# Nanobody variants against dihydrofolate reductase

Target, dihydrofolate reductase: MTEPNVTLVVAVSSNGIIGRDGGLPWHLPSDLKRFKALTLGKPVIMGRKTWASIGRPLPGRPNIVISRDANFTAEGAVVVASLEAALAEGRRLAVELGTGEVCVIGGGEIYRQAIGLADILHVTTVAAEVDGDTRFPTIDPAIFEKTVDEPLPRGEKDSHAMHFSTWRRKS

Starting nanobody, numbered sequentially along the chain: QVQLQESGGGLVQPGGSLRLSCAASGSVVRRNNMGWYRQPPGKQREWVATISRGDSTNYADSVKGRFAISRDNAKNTVYLQMNDLKPEDTAVYYCNAYNPFLDSWGQGTQVTVSS

This is the structural model for those sequences.
């Protein structure tokens, strides 16, 4: 019996940016479709700022929000105080749902804490350079092996071209 | 539920101007990247313009220099100013609210550019 995988799912600029005050300057319905396909039916773990930016619970997925503020509540989500508690709850729900993974969906501090524990990284790299204040952690090729590497030319619906990659933790 | 309602479409001569509006429910405009898409007759819906929460704008090459997206957070409304309109701008125009996790679409407003 194996524990559910910890999977990070992220969209990142070509220069490594995942967040900025004022938001990221793109419109990518194709990436959103991929995000939904990767996460639907699975527990999703996020920080308080990411929860706020979504504006409502993601449907069809148990939502777990990390906040150290004991007074923080999030209707439609489970609130926990740490990443460790979030992973424990997420793995419990993944077993209950019969899924093999828990998805971490941001933000930057949560990714930084989680990447050391991650089994899989699904990374959409957007063909845009962005001045921003939050970066995705460096993916160490001694730890992770790229197993999917797919260029995604810009379709009519997307503001930018993309590149999709999957990285798996080496055994 | 997010609701988006476009208005301001119509018939206009080549070289003319129109201003589209998109009224949104709740605080949607403040919280999201807002965008305009269009669907020309017989074609797939295509991206036109985006305005981020911080007012950074980006445009499709075909409209750059002619169209301007803007927003009014107090009115929860997004605008598309369309100048120097051409027959190829004829389409149903859709408002979209976007973040990396969810999106929402309006019902569309028709813009027709013909003499």
């Amino acid at each position: 019996m194996t524990e559910p995988n910890v999977t990070l799912v992220v969209a990142v600029s070509s220069n490594g940016i995942i967040g900025r005050d004022g938001g990221l300057p793109w419109h990518l319905p194709s990436d959103l479709k991929r995000f939904k396909a990767l996460t639907l039916g699975k527990p999703v773990i996020m920080g308080r700022k990411t929860w706020a930016s979504i504006g409502r619970p993601l449907p069809g997925r148990p939502n777990i929000v990390i906040s150290r503020d004991a007074n923080f509540t999030a209707e439609g989500a489970v609130v926990v105080a740490s990443l460790e508690a979030a992973l424990a709850e997420g793995r419990r729900l993944a077993v209950e749902l019969g899924t093999g993974e828990v998805c971490v969906i941001g933000g930057g501090e949560i990714y930084r804490q989680a990447i050391g524990l991650a089994d899989i990284l699904h990374v959409t790299t957007v063909a845009a350079e962005v001045d921003g204040d939050t970066r995705f952690p460096t993916i160490d090729p001694a730890i992770f092996e790229k197993t999917v590497d797919e260029p995604l030319p810009r379709g009519e619906k997307d503001s930018h071209a993309m590149h999709f990659s999957t990285w798996r933790r080496k055994s | 539920q997010v609701q988006l309602q476009e208005s301001g479409g119509g018939l206009v001569q080549p070289g003319g101007s129109l201003r589209l509006s998109c009224a949104a429910s709740g605080s949607v405009v403040r919280r999201n990247n807002m965008g305009w898409y269009r669907q020309p007759p017989g074609k797939q819906r295509e991206w036109v313009a985006t305005i981020s929460r911080g007012d950074s704008t980006n445009y499709a090459d075909s409209v750059k220099g002619r169209f301007a997206i803007s927003r009014d957070n107090a009115k929860n409304t997004v605008y598309l100013q369309m100048n120097d309109l051409k027959p190829e701008d004829t389409a149903v125009y859709y408002c979209n609210a976007y973040n990396p996790f969810l999106d929402s679409w309006g019902q569309g407003t028709q813009v027709t550019v013909s003499s």

Every structure and outcome here comes from computation, with no assay behind it.

## F101->L + L102->I

The predicted summary for F101->L + L102->I is a large setback against the starting design, which serves as the parent. In the binder's CDR3, F101 packs against target F35, T50, I54 and I105, while L102 lies against target I54, R56 and L58. The variant has no reliable pose. Leucine may underfill the site of the aromatic ring, or isoleucine's branching may disturb the loop, but the two effects cannot be separated. Both replacements are dropped.

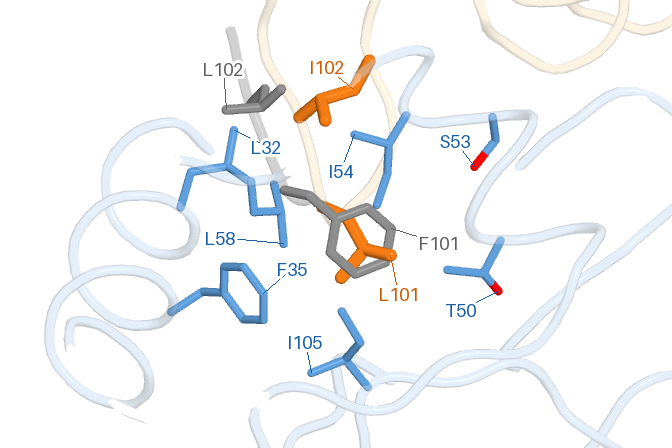
F101->L + L102->I near target F35, T50, I54, L58 and I105, with old side chains in gray, new ones in orange and target residues in blue. These views use one predicted model apiece and draw its polar contacts as dashes; the discussion ignores those that don't recur across predictions.

## P100->R

With P100->R, predicted binding weakens. The CDR3 proline only grazes target L32 and F35. Arginine reaches target V10, A11 and F35 and forms a salt bridge with D31. However, the pose shifts: binder N33 loses its hydrogen bond to the target W26 backbone, and binder Y37 loses both its hydrogen bond and its packing with target K157. Accommodating the long side chain seems to cost more than the new charge pair returns. The parent stays.

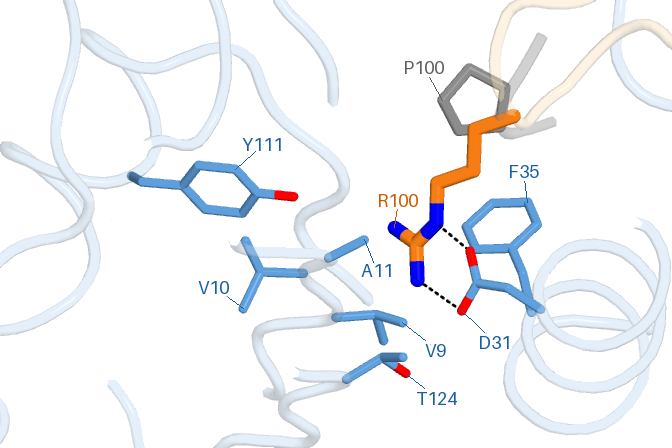
P100->R with target V10, A11, D31 and F35.

## G54->F

Per the model, binding after G54->F moves sharply downward relative to the parent. Binder G54, in CDR2, makes a backbone-to-backbone hydrogen bond with target G22, and the variant cannot be placed with confidence. Glycine permits close approach and backbone angles that other residues resist, so a phenyl ring plausibly crowds or reshapes this turn. G54 is retained.

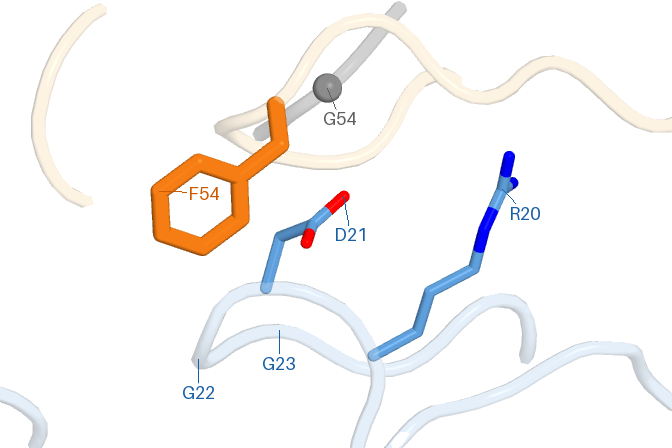
G54->F beside the target stretch from R20 to G23.

## G35->S + Y98->L

With G35->S + Y98->L, the binder likely ranks far below the parent. Binder G35, in CDR1, just brushes target H27. Y98, in CDR3, packs against target W26, H27, L28 and L32 and hydrogen-bonds to the L28 backbone. No dependable pose emerges for the variant. Leucine lacks tyrosine's flat ring and hydroxyl, which could account for the loss, although serine may also crowd the area around target H27. Neither is kept.

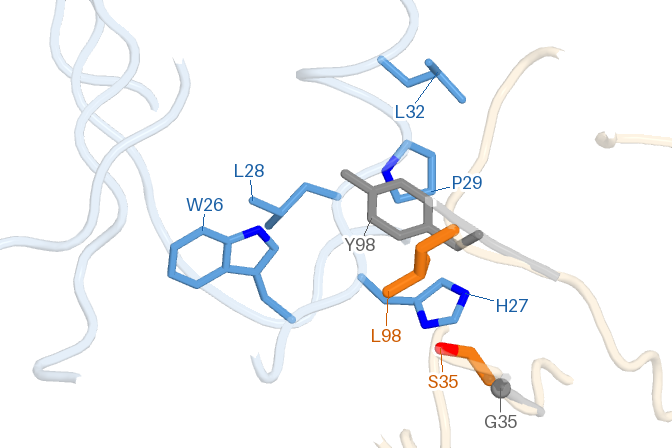
G35->S + Y98->L laid onto the parent's pose, with target W26, H27, L28, P29 and L32.

## R53->T

Once R53->T is introduced, the modelled interaction with the target weakens greatly. Binder R53, in CDR2, rests against target G22 and shares a backbone-to-backbone hydrogen bond with it. Threonine could in principle make the same bond, yet the variant's placement is uncertain. The parent's contacts do not explain so large a loss, and R53 stays.

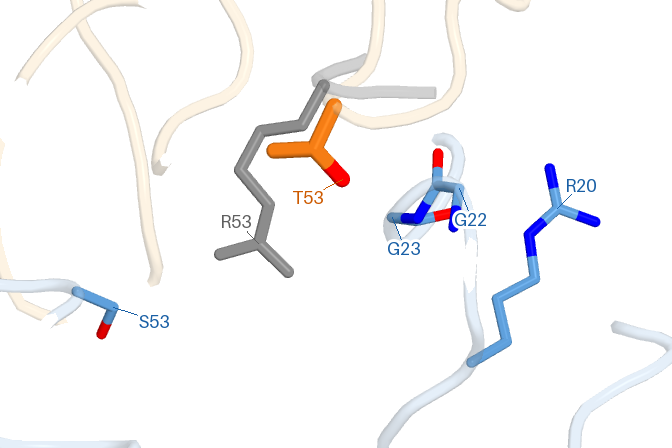
R53->T near target R20, G22, G23 and S53.

## P100->G

For P100->G, the prediction is an improvement. Proline's light touch on target L32 and F35 shrinks to a light touch on L32 alone, while neighboring binder N99 gains a hydrogen bond to the target I54 backbone. Removing the proline ring may let CDR3 settle more comfortably. Together with the arginine result, this suggests that the position benefits from flexibility without added bulk. This variant becomes the parent.

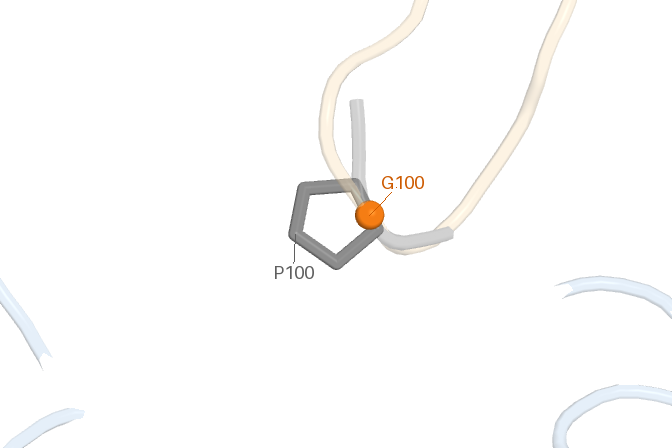
P100->G, with no target residue close enough to be drawn.

## N33->F + L102->V

With N33->F + L102->V, computed binding falls steeply. Binder N33, in CDR1, hydrogen-bonds to the backbone of target L24 and W26, which a phenylalanine side chain cannot do. Valine also shortens the CDR3 side chain that meets target I54, R56 and L58. The variant finds no convincing pose, and either replacement could be responsible. The G100 parent stands.

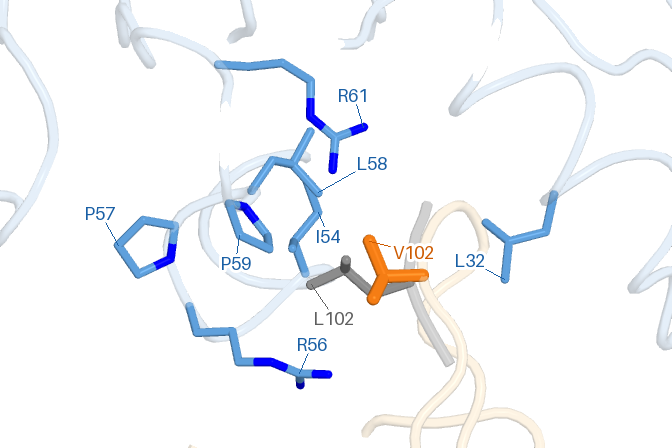
L102->V, from the variant laid onto the parent's pose, with target I54, R56 and L58.

## Y98->W

After Y98->W, the model puts binding far below that of the parent. Tyrosine fits against target W26, H27, L28 and L32 and bonds to the L28 backbone, whereas the tryptophan variant has no trustworthy pose. This single replacement shows that being aromatic is not enough here. The wider indole, with a differently placed hydrogen-bond donor, probably cannot reproduce tyrosine's fit. Y98 is retained.

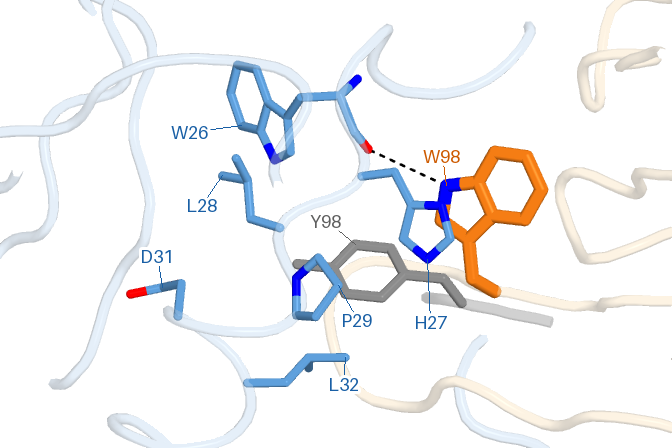
Y98->W among target W26, H27, L28, P29, D31 and L32.

## S104->A

With S104->A, the binder is expected to rank well below the parent. This CDR3 serine makes only glancing contact with target R56, yet removing its hydroxyl leaves the complex without a reliable pose. The interface contacts do not account for this. A role in holding the loop's shape is possible but unproven, and S104 stays.

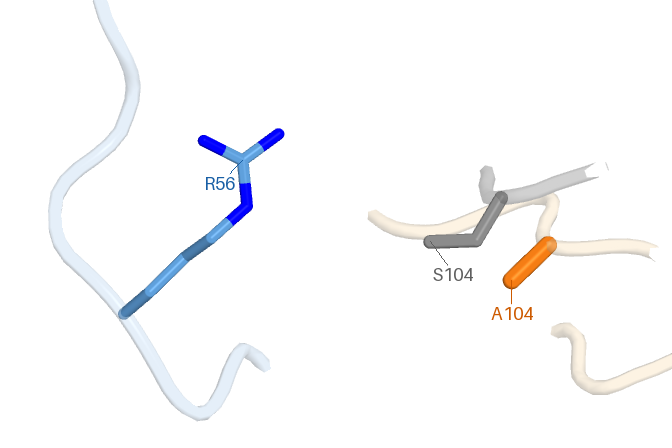
S104->A beside target R56.

## R53->T on the G100 parent

Once R53->T is introduced into this parent, the predicted interaction weakens severely. Here binder R53 hydrogen-bonds to the target R20 backbone as well as pairing backbone to backbone with G22. Threonine loses the R20 bond but keeps the pairing, packs on target G22 and adds hydrogen bonds to the G22 and G23 backbone. Binder W47 also gains packing on target D158.

These new contacts do not translate into a better prediction. Threonine fares badly in both backgrounds, and since the starting design lacks the R20 bond, its loss cannot be the whole reason. The replacement is discarded.

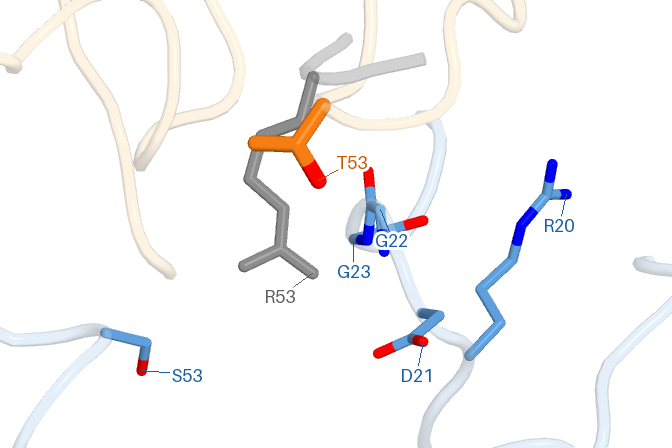
R53->T on the G100 parent, with target R20, D21, G22, G23 and S53.

## Y98->L + L102->R

In summary, Y98->L + L102->R is a large predicted setback. The variant removes the tyrosine that engages target W26, H27, L28 and L32, and puts a positive charge where binder L102 meets target I54, R56 and L58. Its pose is unresolved. Lost ring packing and repulsion from target R56 are both plausible causes, though neither is isolated. The parent is unchanged.

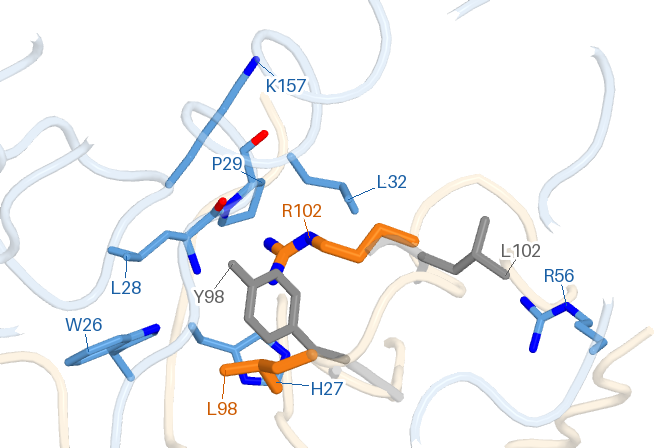
Y98->L + L102->R laid onto the parent's pose, with target W26, H27, L28, L32 and R56.

## V29->F + L102->E

With V29->F + L102->E, predicted binding improves. Binder position 29, in CDR1, has no steady target contact as either valine or phenylalanine. At position 102, glutamate keeps leucine's packing on target L58, gives up I54, and turns the contact with R56 into a salt bridge. Elsewhere, binder R31 gains packing on target S53 and G55, and binder N99 loses its bond to the target I54 backbone.

Charge pairing with target R56 is an appealing explanation, but F29 might also help by repositioning CDR1. Credit belongs to the pair, and both are carried into the new parent.

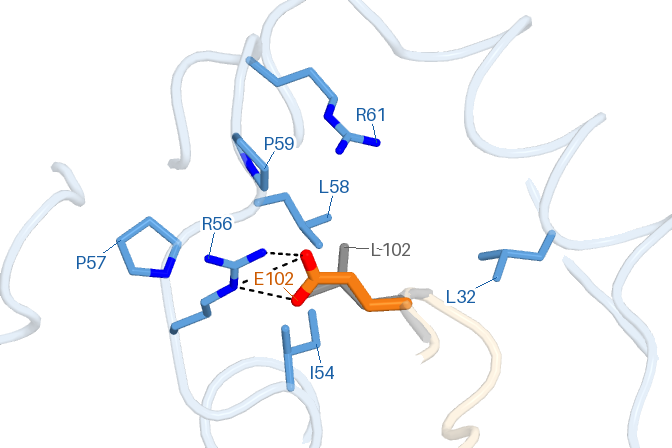
L102->E with target I54, R56 and L58.

## N58->I

Per the model, N58->I moves binding upward from the parent. The CDR2 asparagine hydrogen-bonds to the target P25 backbone. Isoleucine gives up that bond and only skims target P25, W26, S159 and H160, while binder W47 and N96 gain packing on target H27. The benefit may therefore be indirect, with a nonpolar side chain here letting the binder sit more snugly around H27. I58 joins G100, F29 and E102 in the parent.

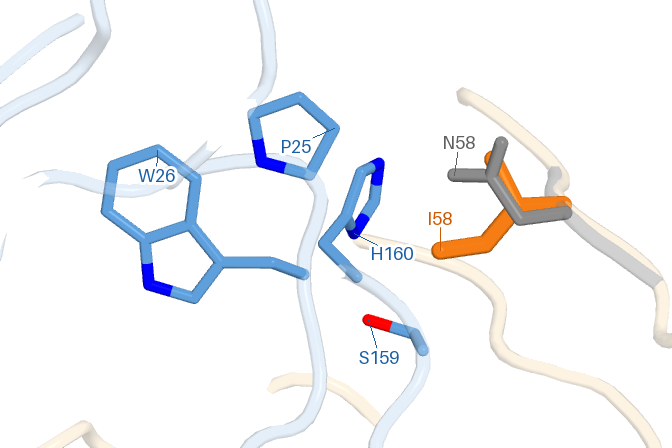
N58->I near target P25, W26, S159 and H160.

## N33->Y + F101->Q

With N33->Y + F101->Q, the binder likely falls far behind the parent. Tyrosine replaces the compact amide that bonds to the target L24 and W26 backbone. Glutamine puts a polar group where the phenyl ring packs against target F35, T50, I54 and I105, a mostly hydrophobic site. The variant cannot be positioned reliably, and either mismatch might be enough. Neither replacement is adopted.

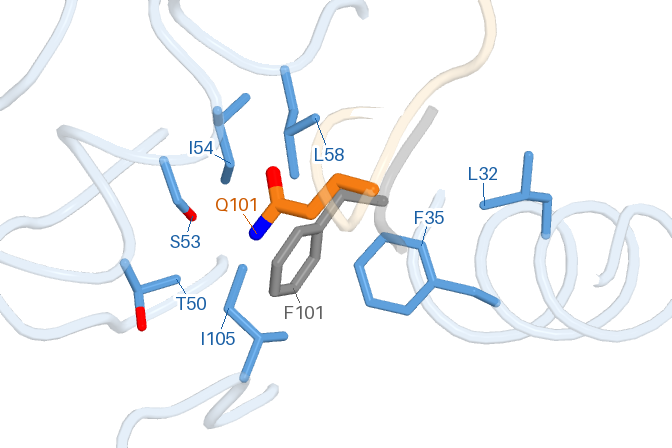
F101->Q, from the variant laid onto the parent's pose, with target F35, T50, I54 and I105.

## Y98->L + F101->L

Once Y98->L + F101->L is introduced, the computed interaction becomes much weaker. CDR3 loses one ring from the target surface spanning W26 to L32 and another from the site lined by F35, T50, I54 and I105. No credible pose remains. Leucine preserves hydrophobicity, so the loss probably reflects shape, size or the missing tyrosine hydroxyl, with each position's share unknown. The parent stays.

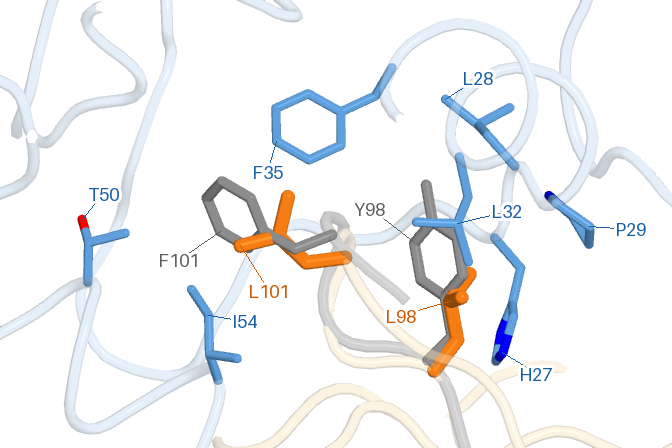
Y98->L + F101->L with target H27, L28, L32, F35, T50 and I54.

## The final design

The best design carries V29->F + N58->I + P100->G + L102->E. It is predicted to bind far better than the starting nanobody, and its interface is modelled with confidence.

Final sequence: QVQLQESGGGLVQPGGSLRLSCAASGSVFRRNNMGWYRQPPGKQREWVATISRGDSTIYADSVKGRFAISRDNAKNTVYLQMNDLKPEDTAVYYCNAYNGFEDSWGQGTQVTVSS

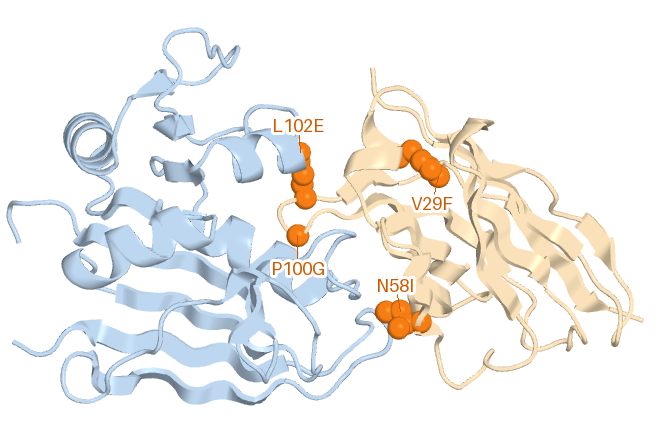
The final complex, with the target in pale blue, the binder in pale orange and the side chains that differ from the start as orange spheres.

## What this target wants from a binder

The predictions favor keeping two aromatic residues in CDR3: Y98 along target W26, H27, L28 and L32, and F101 against target F35, T50, I54 and I105. Every variant that changes either fares much worse, although only Y98->W tests one alone. Nearby, they favor a flexible glycine at binder position 100 and, in combination with F29, a glutamate at 102 facing target R56.

Along the target loop from G22 to H27, the modelled interface relies on backbone hydrogen bonds from binder N33, S52, R53 and G54. Binder Y37, W47, T50 and N96 gather around target H27, with Y37 and W47 also reaching the E156 to S159 loop; these four and S52 are untested by replacement. At binder position 58, isoleucine is preferred to asparagine.

The predictions argue against phenylalanine at binder position 54, threonine at 53, tryptophan at 98, arginine at 100 and alanine at 104. Aromatic residues at 33 also look unfavorable, though only in paired replacements. Overall, they favor preserving the existing fit, since an added salt bridge or hydrogen bond does not by itself ensure a better design.